Student: The target is methylated-DNA--[protein]-cysteine S-methyltransferase: MQSKSFYAKVYKIVSKIPKGKVATYQTIARLAGSPGAARAVGTAMKNNPDMKTIPCHRVVGSDGKMRGYSAGIGIITKIQMLKAEGVDIVGDRAQLQTSAWKT

The starting design is a 68-residue minibinder: DLVEYFNLLSPRDRAEVAREVRRDLREEGFSEEDVENAFDPDAPDRGYDAYYRLVARAIRRRAEAKLA

Predicted structure:
């Protein structure tokens, strides 16, 4: 289990992802100081305390897939939100070549 | 366009999609754990790929019926 300081770092980093860009779970884990903790980043997104200020929908799988904590039909909502923000989406994948946040 | 199709669905249709997808995953042999893991960023692709395929199929079928 990751520390409270790790989760605070994750939320701070995710809050910096610009509209129209995405970051992978692995990138967020690395920036938060625990490069092997992509699953814990996923847990942080699932437990997001403030969806209005922490844009968890901008965090995607390493292949651009809409992976994460959202169940049911949440994958479609994530695609819808990212498309509206200008992220380049093909099928179920954000196009990391054009839409990845450069850190 | 899957998002456009999804937007044609009522809340009742969307609930039916979720139930159909859950049922069909079980019928294809995915366990409760496999279903939960489809959203895990470290999990194998097979659960996720099945989930996406089944969601897309269920949405398209219902949207196309509305457009007929």
């Amino acid at each position: 289990m990751q520390s409270k300081s790790f989760y605070a770092k994750v939320y701070k980093i995710v809050s910096k992802i610009p509209k129209g860009k995405v970051a992978t779970y692995q990138t967020i884990a690395r920036l938060a100081g625990s490069p092997g903790a992509a699953r814990a980043v996923g847990t942080a997104m699932k437990n997001n305390p403030d969806m209005k200020t922490i844009p968890c929908h901008r965090v995607v799988g390493s292949d651009g897939k809409m992976r994460g904590y959202s169940a049911g039909i949440g994958i479609i909502t994530k695609i819808q939100m990212l498309k509206a923000e200008g992220v380049d989406i093909v099928g179920d994948r954000a196009q990391l070549q054009t839409s990845a946040w450069k850190t | 366009d899957l998002v456009e199709y999804f937007n044609l669905l009522s809340p009742r249709d969307r609930a039916e999609v979720a139930r159909e997808v859950r049922r069909d995953l079980r019928e294809e042999g995915f366990s409760e754990e496999d279903v939960e893991n489809a959203f895990d960023p470290d999990a194998p692709d097979r659960g996720y790929d099945a989930y996406y395929r089944l969601v897309a199929r269920a949405i398209r079928r219902r949207a196309e019926a509305k457009l007929a």

How does it sit on the target?

Tutor: All structures and outcomes here are computed, and none is confirmed by experiment. The binder's first and fourth helices cover a hydrophobic patch around target Ile73, Ile75 and Ile76. Binder Asp45 and Asp49 pair with target Lys65, and the loop carrying binder Phe39, Asp40 and Pro41 reaches target Ser70, Arg39 and Tyr25.

Student: Binder Val3 lies against target Ile79 and Gln80, Asn37 grazes target Arg67, and Tyr51 hydrogen-bonds to the target's Gly72 backbone. Does Val3→Met/Asn37→Glu/Tyr51→Trp make a weaker binder?

Tutor: Yes, far weaker in the prediction, with no reliable pose. Tryptophan is bulkier than tyrosine and lacks its hydroxyl, which may matter, but the three mutations can't be separated.

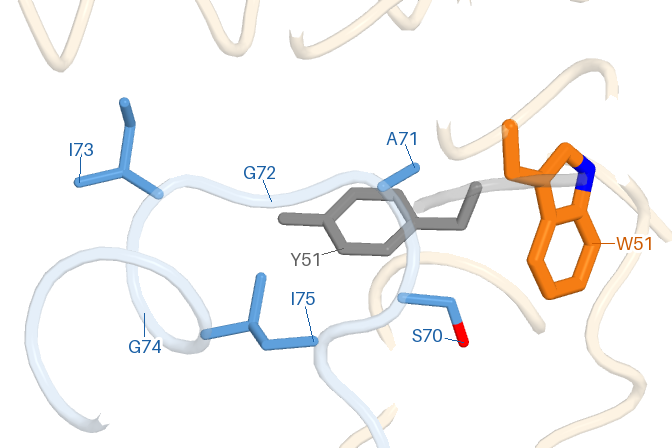
Tyr51→Trp is shown near target Gly72 and Ile75, with the old side chain gray, the new one orange and target residues blue. Throughout, dashed lines are the polar contacts of just the one model drawn; the text counts only contacts that most of the models share.

Student: Binder Asn7 hydrogen-bonds to target Gln80, and Ile59 rests on target Ile76. Does Asn7→Arg/Tyr51→Thr/Ile59→Pro strengthen the hold?

Tutor: No, predicted binding gets much weaker, and the binder can't be placed with confidence. Proline lacks a backbone amide hydrogen and could disrupt the fourth helix, though the other mutations may also cost hydrogen bonds.

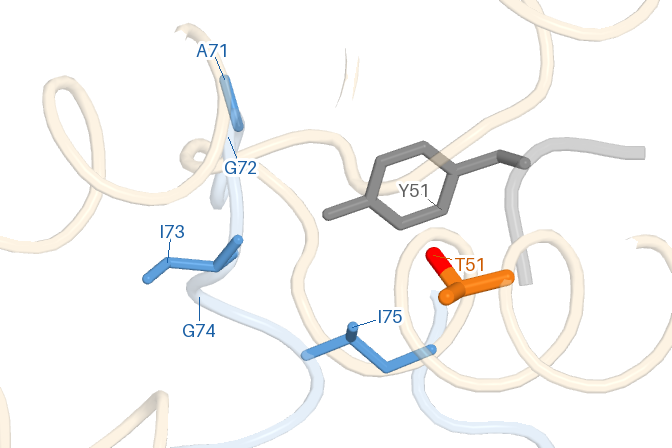
Tyr51→Thr is overlaid on the earlier pose beside target Gly72 and Ile75.

Student: Binder Phe6 covers target Ile73 and Ile76, while Asp45 forms salt bridges with target Lys65 and Arg67. Is Val3→Pro/Phe6→Met/Asp45→Ser better or worse than the baseline, the best design so far?

Tutor: Far worse, as modelled, with no dependable pose. Losing an aromatic ring and a charge while putting proline in a helix offers several possible causes.

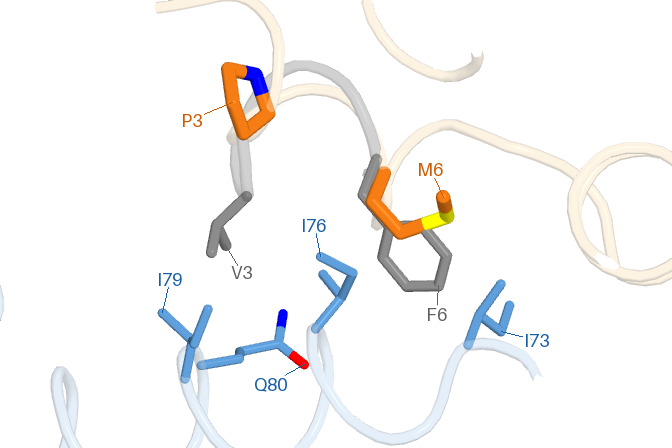
Phe6→Met and Val3→Pro are overlaid on the baseline pose near target Ile73, Ile76, Ile79 and Gln80.

Student: Binder Asp40 pairs with target Arg39, and Asp49 with target Lys65. Might Asn7→Thr/Asp40→Asn/Asp49→Ser/Tyr51→Lys weaken binding?

Tutor: Yes, the predicted loss is large, and no clear arrangement emerges. Removing two acids and adding a lysine probably suits this positively charged surface poorly.

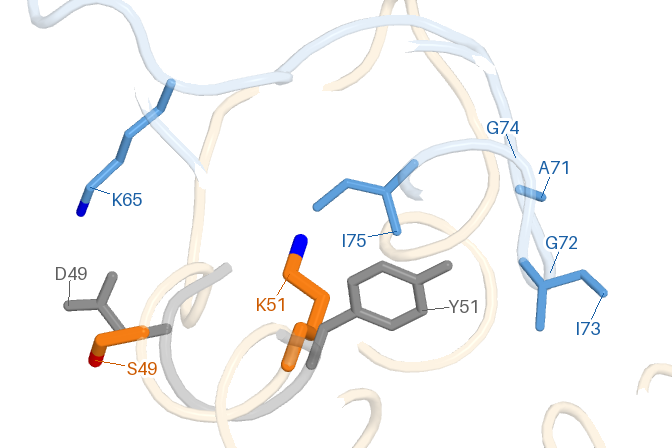
Tyr51→Lys and Asp49→Ser are overlaid on the baseline pose near target Lys65, Gly72 and Ile75.

Student: Phe6→Leu/Pro44→Thr changes the ring over the target's isoleucines and a loop residue with no steady contact. Does it tighten the grip?

Tutor: No, computed binding is much weaker, and the pose is uncertain. Leucine is hydrophobic but may cover the patch less fully, or the loop may need proline's stiffness.

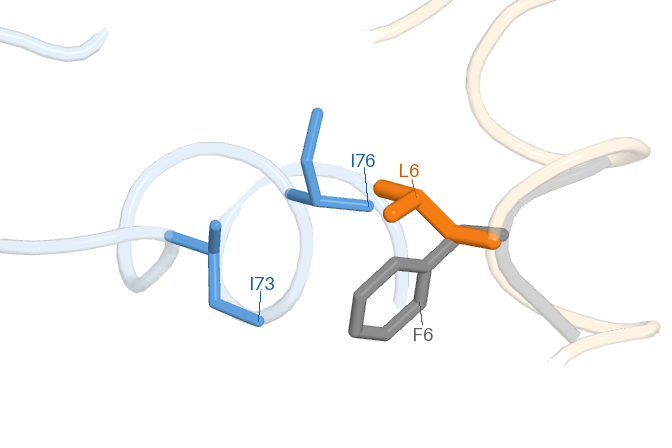
Phe6→Leu is overlaid on the baseline pose against target Ile73 and Ile76.

Student: Binder Tyr48 nestles among target Lys65, Arg67 and Ile75, hydrogen-bonding to the target's Asp92 and Met66 backbone. Is Val3→Asn/Tyr48→Gln better or worse?

Tutor: Much worse by prediction, without a trustworthy pose. Glutamine can form hydrogen bonds but probably can't replace the ring's broad packing, and binder Asn3 gives up hydrophobic surface too.

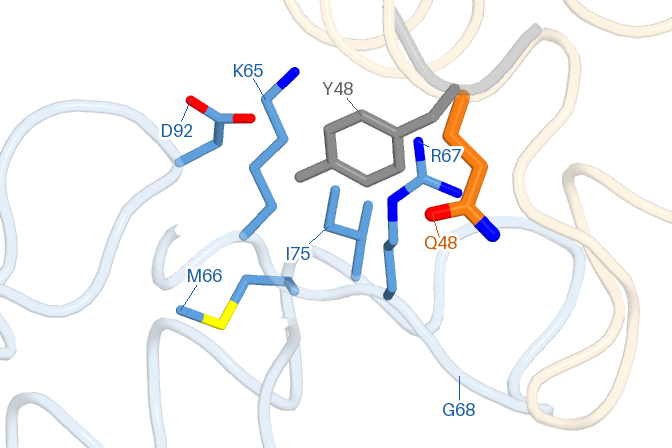
Tyr48→Gln is overlaid on the baseline pose among target Lys65, Met66, Arg67 and Asp92.

Student: Binder Leu2 touches target Ile76. Is Leu2→Ile/Tyr48→His, with another ring in that tyrosine's place, a weaker binder?

Tutor: Yes, it is predicted to be weaker, and its placement is unsure. Histidine may be too short to reach both of tyrosine's hydrogen-bond partners, although binder Ile2 could contribute.

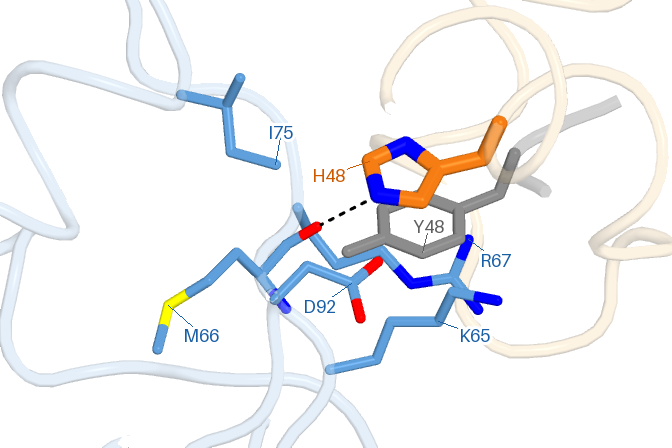
Tyr48→His appears with target Met66, Arg67 and Asp92.

Student: Both residues changed in Asp45→Asn/Tyr48→Arg contact target Lys65 and Arg67. Does this mutant hold more strongly?

Tutor: No, modelled binding falls sharply, leaving no reliable contacts to read. The likely trouble is removing a negative charge and adding a positive one beside two basic side chains.

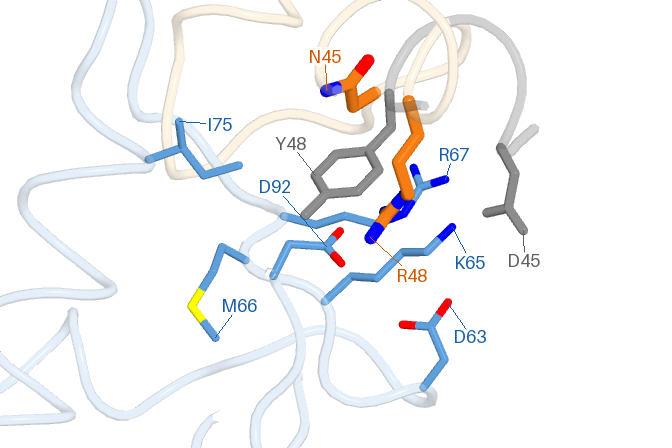
Tyr48→Arg and Asp45→Asn are overlaid on the baseline pose near target Asp63, Lys65, Arg67 and Asp92.

Student: Binder Val55 sits against target Ile76, whereas Asn37 only brushes target Arg67. Tell me whether Asn37→Glu/Val55→Asn binds better or worse.

Tutor: Far worse, the prediction says, with no settled pose. Burying a polar amide against isoleucine could be costly, but binder Glu37 also appears in an earlier unfavorable mutant and can't be cleared.

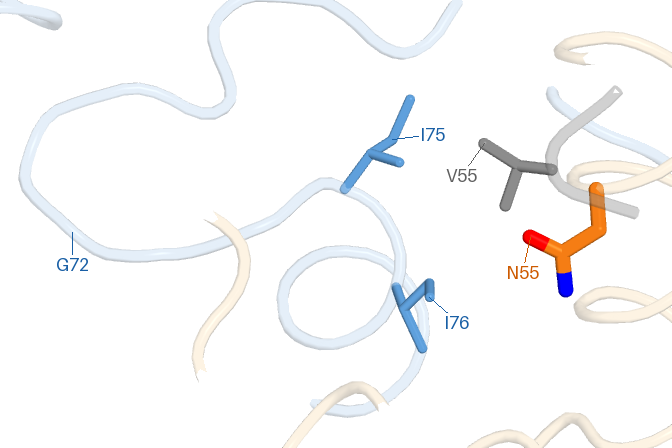
Val55→Asn is shown beside target Gly72, Ile75 and Ile76.

Student: Binder Phe39 leans on target Ser70, Ala43 skims target Arg67, and Tyr52 meets target Ile75 and Asp92. Does Phe39→Thr/Ala43→His/Tyr52→Ala/Ile59→Met weaken binding?

Tutor: Yes, it is expected to bind far more weakly, and its position is unresolved. Stripping out two aromatic rings plausibly costs packing, though any of the four mutations could be responsible.

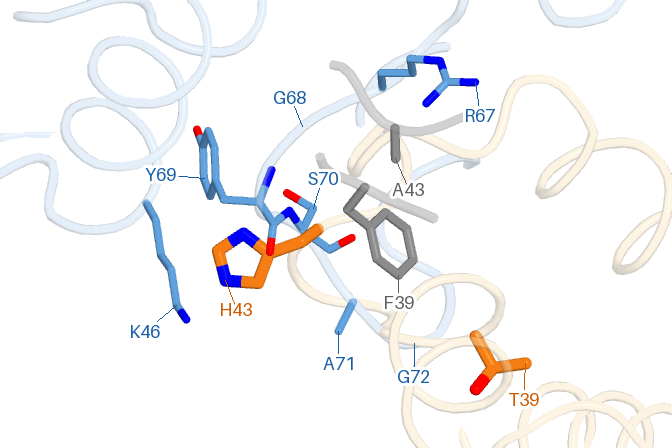
Phe39→Thr and Ala43→His are overlaid on the baseline pose near target Arg67, Tyr69 and Ser70.

Student: Binder Asp1 forms a salt bridge with target Lys83. Does Asp1→Ser/Phe39→Gly/Tyr51→Phe, which also changes the residues against target Ser70 and Gly72, strengthen binding?

Tutor: No, predicted binding gets weaker. Binder Ser1 has no steady partner, and Gly39 makes only glancing contacts. Phe51 still meets target Ile75 but loses the bond to target Gly72. That suggests the hydroxyl is useful, though the lost salt bridge may matter too.

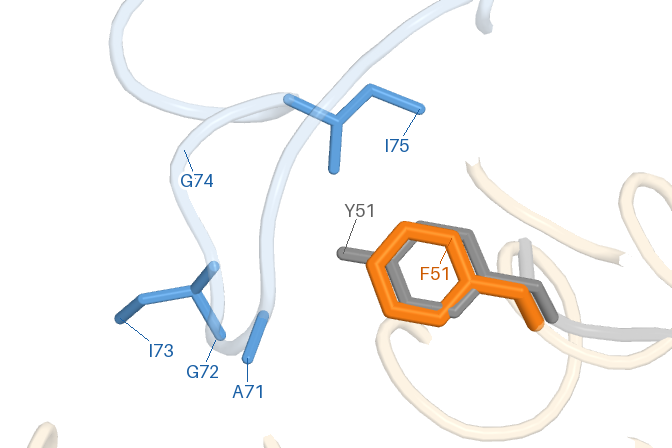
Tyr51→Phe appears beside target Gly72 and Ile75.

Student: Besides its salt bridge, binder Asp40 has a backbone hydrogen bond with target Arg67, while Asp42 only grazes target Gln26, Ala38 and Arg39. Is Leu2→Phe/Asp40→Glu/Asp42→Asn/Tyr51→Phe better or worse?

Tutor: Far worse, as computed, with no convincing placement. The hydroxyl at binder position 51 is missing again. Glutamate keeps the loop's charge at position 40 but may be too long, and the other two mutations could add to the loss.

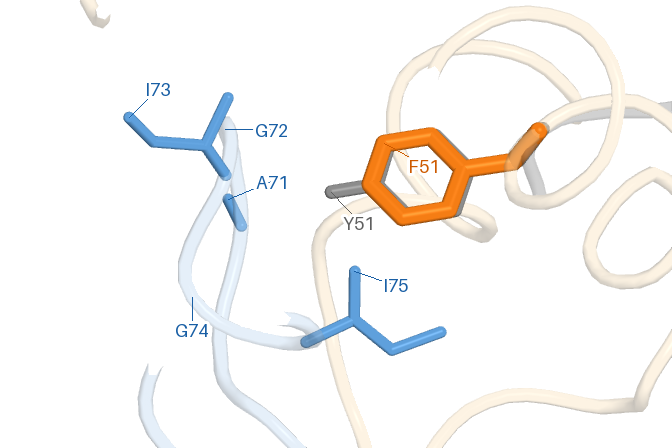
Tyr51→Phe is overlaid on the baseline pose near target Gly72, Ile73 and Ile75.

Student: The baseline is still the starting design, with binder Phe39 on target Ser70 and Pro41 on target Tyr25 and Ala38. Does Phe39→Gly/Pro41→Tyr make a weaker binder?

Tutor: It is predicted to be stronger, in fact, so it becomes the baseline. The pose shifts: binder Gly39 makes a backbone hydrogen bond with target Tyr69, and Tyr41 lies against target Gly42, Met45, Lys46, Cys56, Gly68 and Tyr69. Binder Asp40 gains a salt bridge with target Lys46, while Tyr48 loses its bond to target Met66 and its packing against target Ile75. Glycine may let the loop settle closer as tyrosine adds surface, but neither is tested alone.

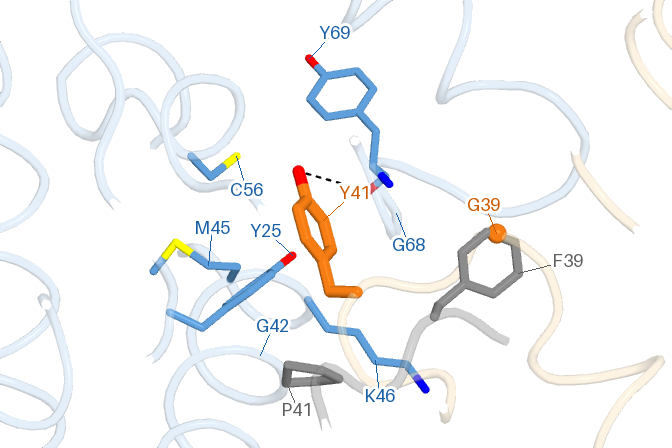
Pro41→Tyr and Phe39→Gly are shown near target Met45, Lys46 and Tyr69, with the old binder overlaid on the new pose.

Student: Now binder Ala18 brushes target Gly72 and Ile73, and Asn37 has no steady partner. Tyr51 bonds to target Gly72 and touches target Ile75, while Val55 meets target Ile73 and Ile76. Does Ala18→Glu/Asn37→His/Tyr51→Ser/Val55→Thr strengthen the hold?

Tutor: Yes, modelled binding strengthens, and all four mutations carry forward. Binder Ser51 keeps the bond to target Gly72, suggesting that the ring is dispensable here. Thr55, branched like valine, rests on target Gly72 and Ile73, Glu18 reaches target Ile73, and His37 has no steady contact. Binder Gly39 switches its backbone bond to target Gly68, and Asp1 loses its salt bridge. No single mutation can take the credit.

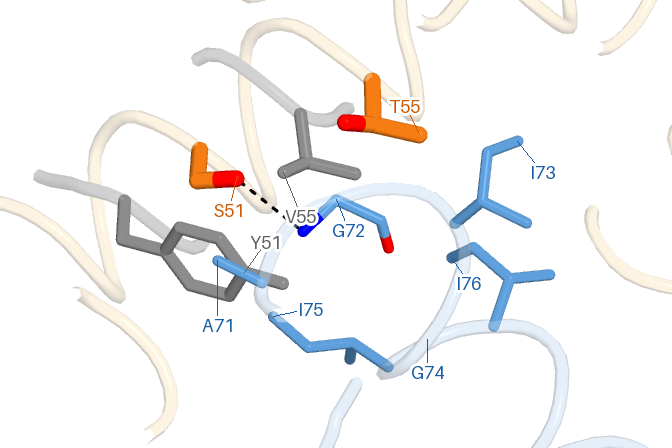
Tyr51→Ser and Val55→Thr appear beside target Gly72, Ile73, Ile75 and Ile76.

Student: Binder Glu4 and Asp24, in the first and second helices, have no regular target partners, and Gly39 has that backbone bond. Is Glu4→Asp/Asp24→Val/Gly39→Ser better or worse?

Tutor: Better in the prediction, making it the new baseline. Binder Ser39 keeps the bond with target Gly68, adds hydrogen bonds to the backbone of target Tyr69, Ser70 and Ala71, and touches target Ala71 and Ile75. Binder Asp1 regains its salt bridge. A small hydroxyl side chain fitting this target loop is the likeliest explanation, although binder Asp4 and Val24, still without steady contacts, could act indirectly.

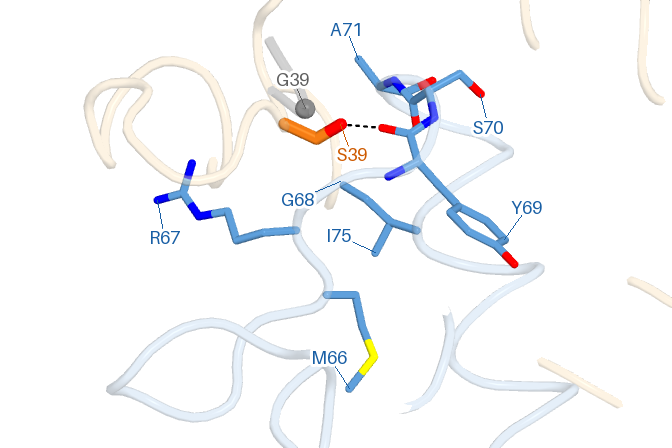
Gly39→Ser is shown beside target Gly68, Tyr69, Ser70 and Ala71.

Student: In this baseline, binder Tyr41 lies on target Tyr25, Ala38 and Arg39, Ser51 bonds to target Gly72, and Tyr52 covers target Ile75, Ile76 and Asp92. Does Tyr41→Ala/Ser51→Asn/Tyr52→Arg weaken binding?

Tutor: Yes, predicted binding is far weaker, and the pose becomes unreliable. Losing both rings probably removes packing in two separate places, and asparagine may not reproduce serine's hydrogen bond.

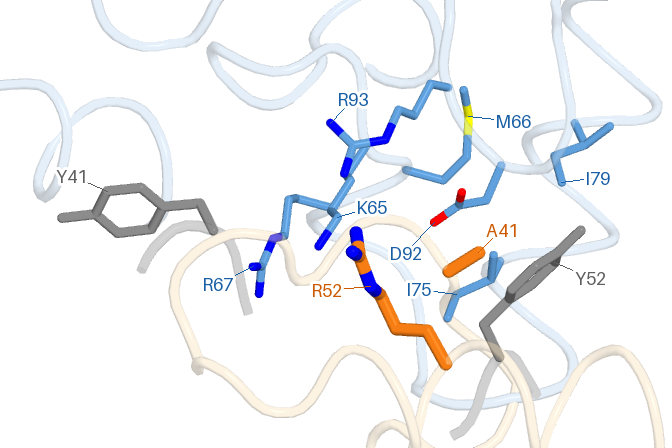
Tyr41→Ala and Tyr52→Arg are overlaid on the baseline pose, with target Arg67, Ile75 and Asp92 drawn.

Student: Binder Val3 touches target Gln80, and Thr55 sits against target Gly72, Ile73 and Ile76. Does Val3→Asn/Thr55→Gln tighten the grip?

Tutor: No, computed binding gets much weaker. Binder Asn3 meets target Lys83, and Gln55 hydrogen-bonds to the backbone of target Ser70, Gly72, Ile75 and Ile76, so the new contacts alone don't explain the drop. Elsewhere, binder Asp1 loses its salt bridge, Glu18 leaves target Ile73, and Ser39 loses its bond to target Tyr69. The longer polar side chain may disturb the surrounding fit, though Asn3 could share the blame.

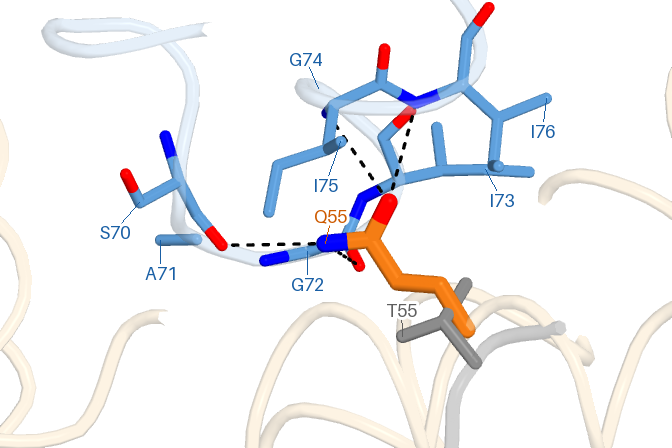
Thr55→Gln appears among target Ser70, Gly72, Ile75 and Ile76.

Student: Binder Arg14 skims target Ile73, while Ser39, Asp40 and Tyr41 engage target Gly68, Lys46 and Tyr25, among others. Tell me whether Arg14→Gln/Ser39→Tyr/Asp40→Gly/Tyr41→Pro binds better or worse.

Tutor: Far worse, as modelled, and the pose moves. Binder Gln14, Tyr39 and Gly40 find no steady partners, and Pro41 only grazes target Arg67. Binder Ser51 also loses its bond to target Gly72. Tyrosine may be too large for serine's niche, and the loop gives up its neighboring acid and ring at the same time.

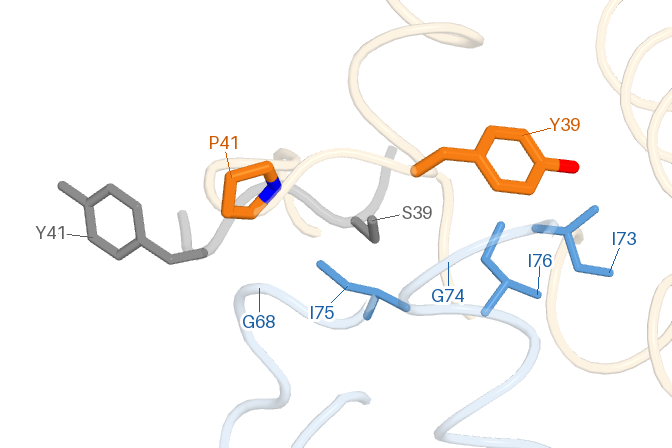
Ser39→Tyr and Tyr41→Pro are shown with target Gly68, Ile73 and Ile75, with the old binder overlaid on the new pose.

Student: Binder Asp40 pairs with target Lys46 and bonds to target Arg67. Asp49 pairs with target Lys65 but lies near the like charge of target Asp92. Is Asp40→Pro/Asp49→Pro a weaker binder?

Tutor: Yes, far weaker by prediction, with no dependable placement. Proline can form neither salt bridge, and it may also distort both the loop and the fourth helix.

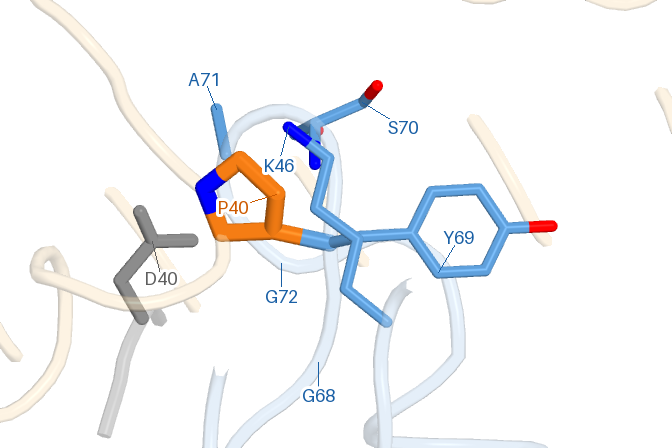
Asp40→Pro is shown near target Lys46, Gly68 and Tyr69.

Student: Which design is best overall?

Tutor: It carries Glu4→Asp/Ala18→Glu/Asp24→Val/Asn37→His/Phe39→Ser/Pro41→Tyr/Tyr51→Ser/Val55→Thr. Its predicted binding is far better than the starting design's, and its interface is modelled with confidence. Its sequence is: DLVDYFNLLSPRDRAEVEREVRRVLREEGFSEEDVEHASDYDAPDRGYDASYRLTARAIRRRAEAKLA

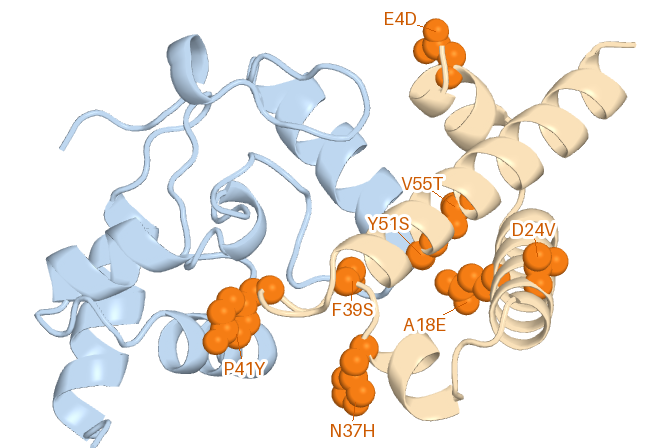
The final complex shows the target in pale blue and the binder in pale orange, with side chains that differ from the start as orange spheres.

Student: What does this target want from a binder?

Tutor: The predictions favor hydrophobic cover for target Ile73, Ile75 and Ile76, supplied by binder Leu2, Phe6, Val17, Tyr52 and Ile59, with a compact branched residue such as threonine at 55. They favor tyrosine at binder position 48, where it both packs and hydrogen-bonds, and a hydroxyl at 51 that reaches the backbone of target Gly72. In the binder's loop, they favor a small residue at 39, especially serine against the target backbone from Gly68 to Ala71, together with tyrosine at 41. Binder aspartates at 40, 42, 45 and 49 complement target Lys46, Arg39, Lys65 and Arg67.

Mutants fare poorly in the predictions when they remove those acids, add positive charge at 48, 51 or 52, put proline in the contacting helices, or place an amide at 55. Since every mutant combines several mutations, each of these preferences remains an inference.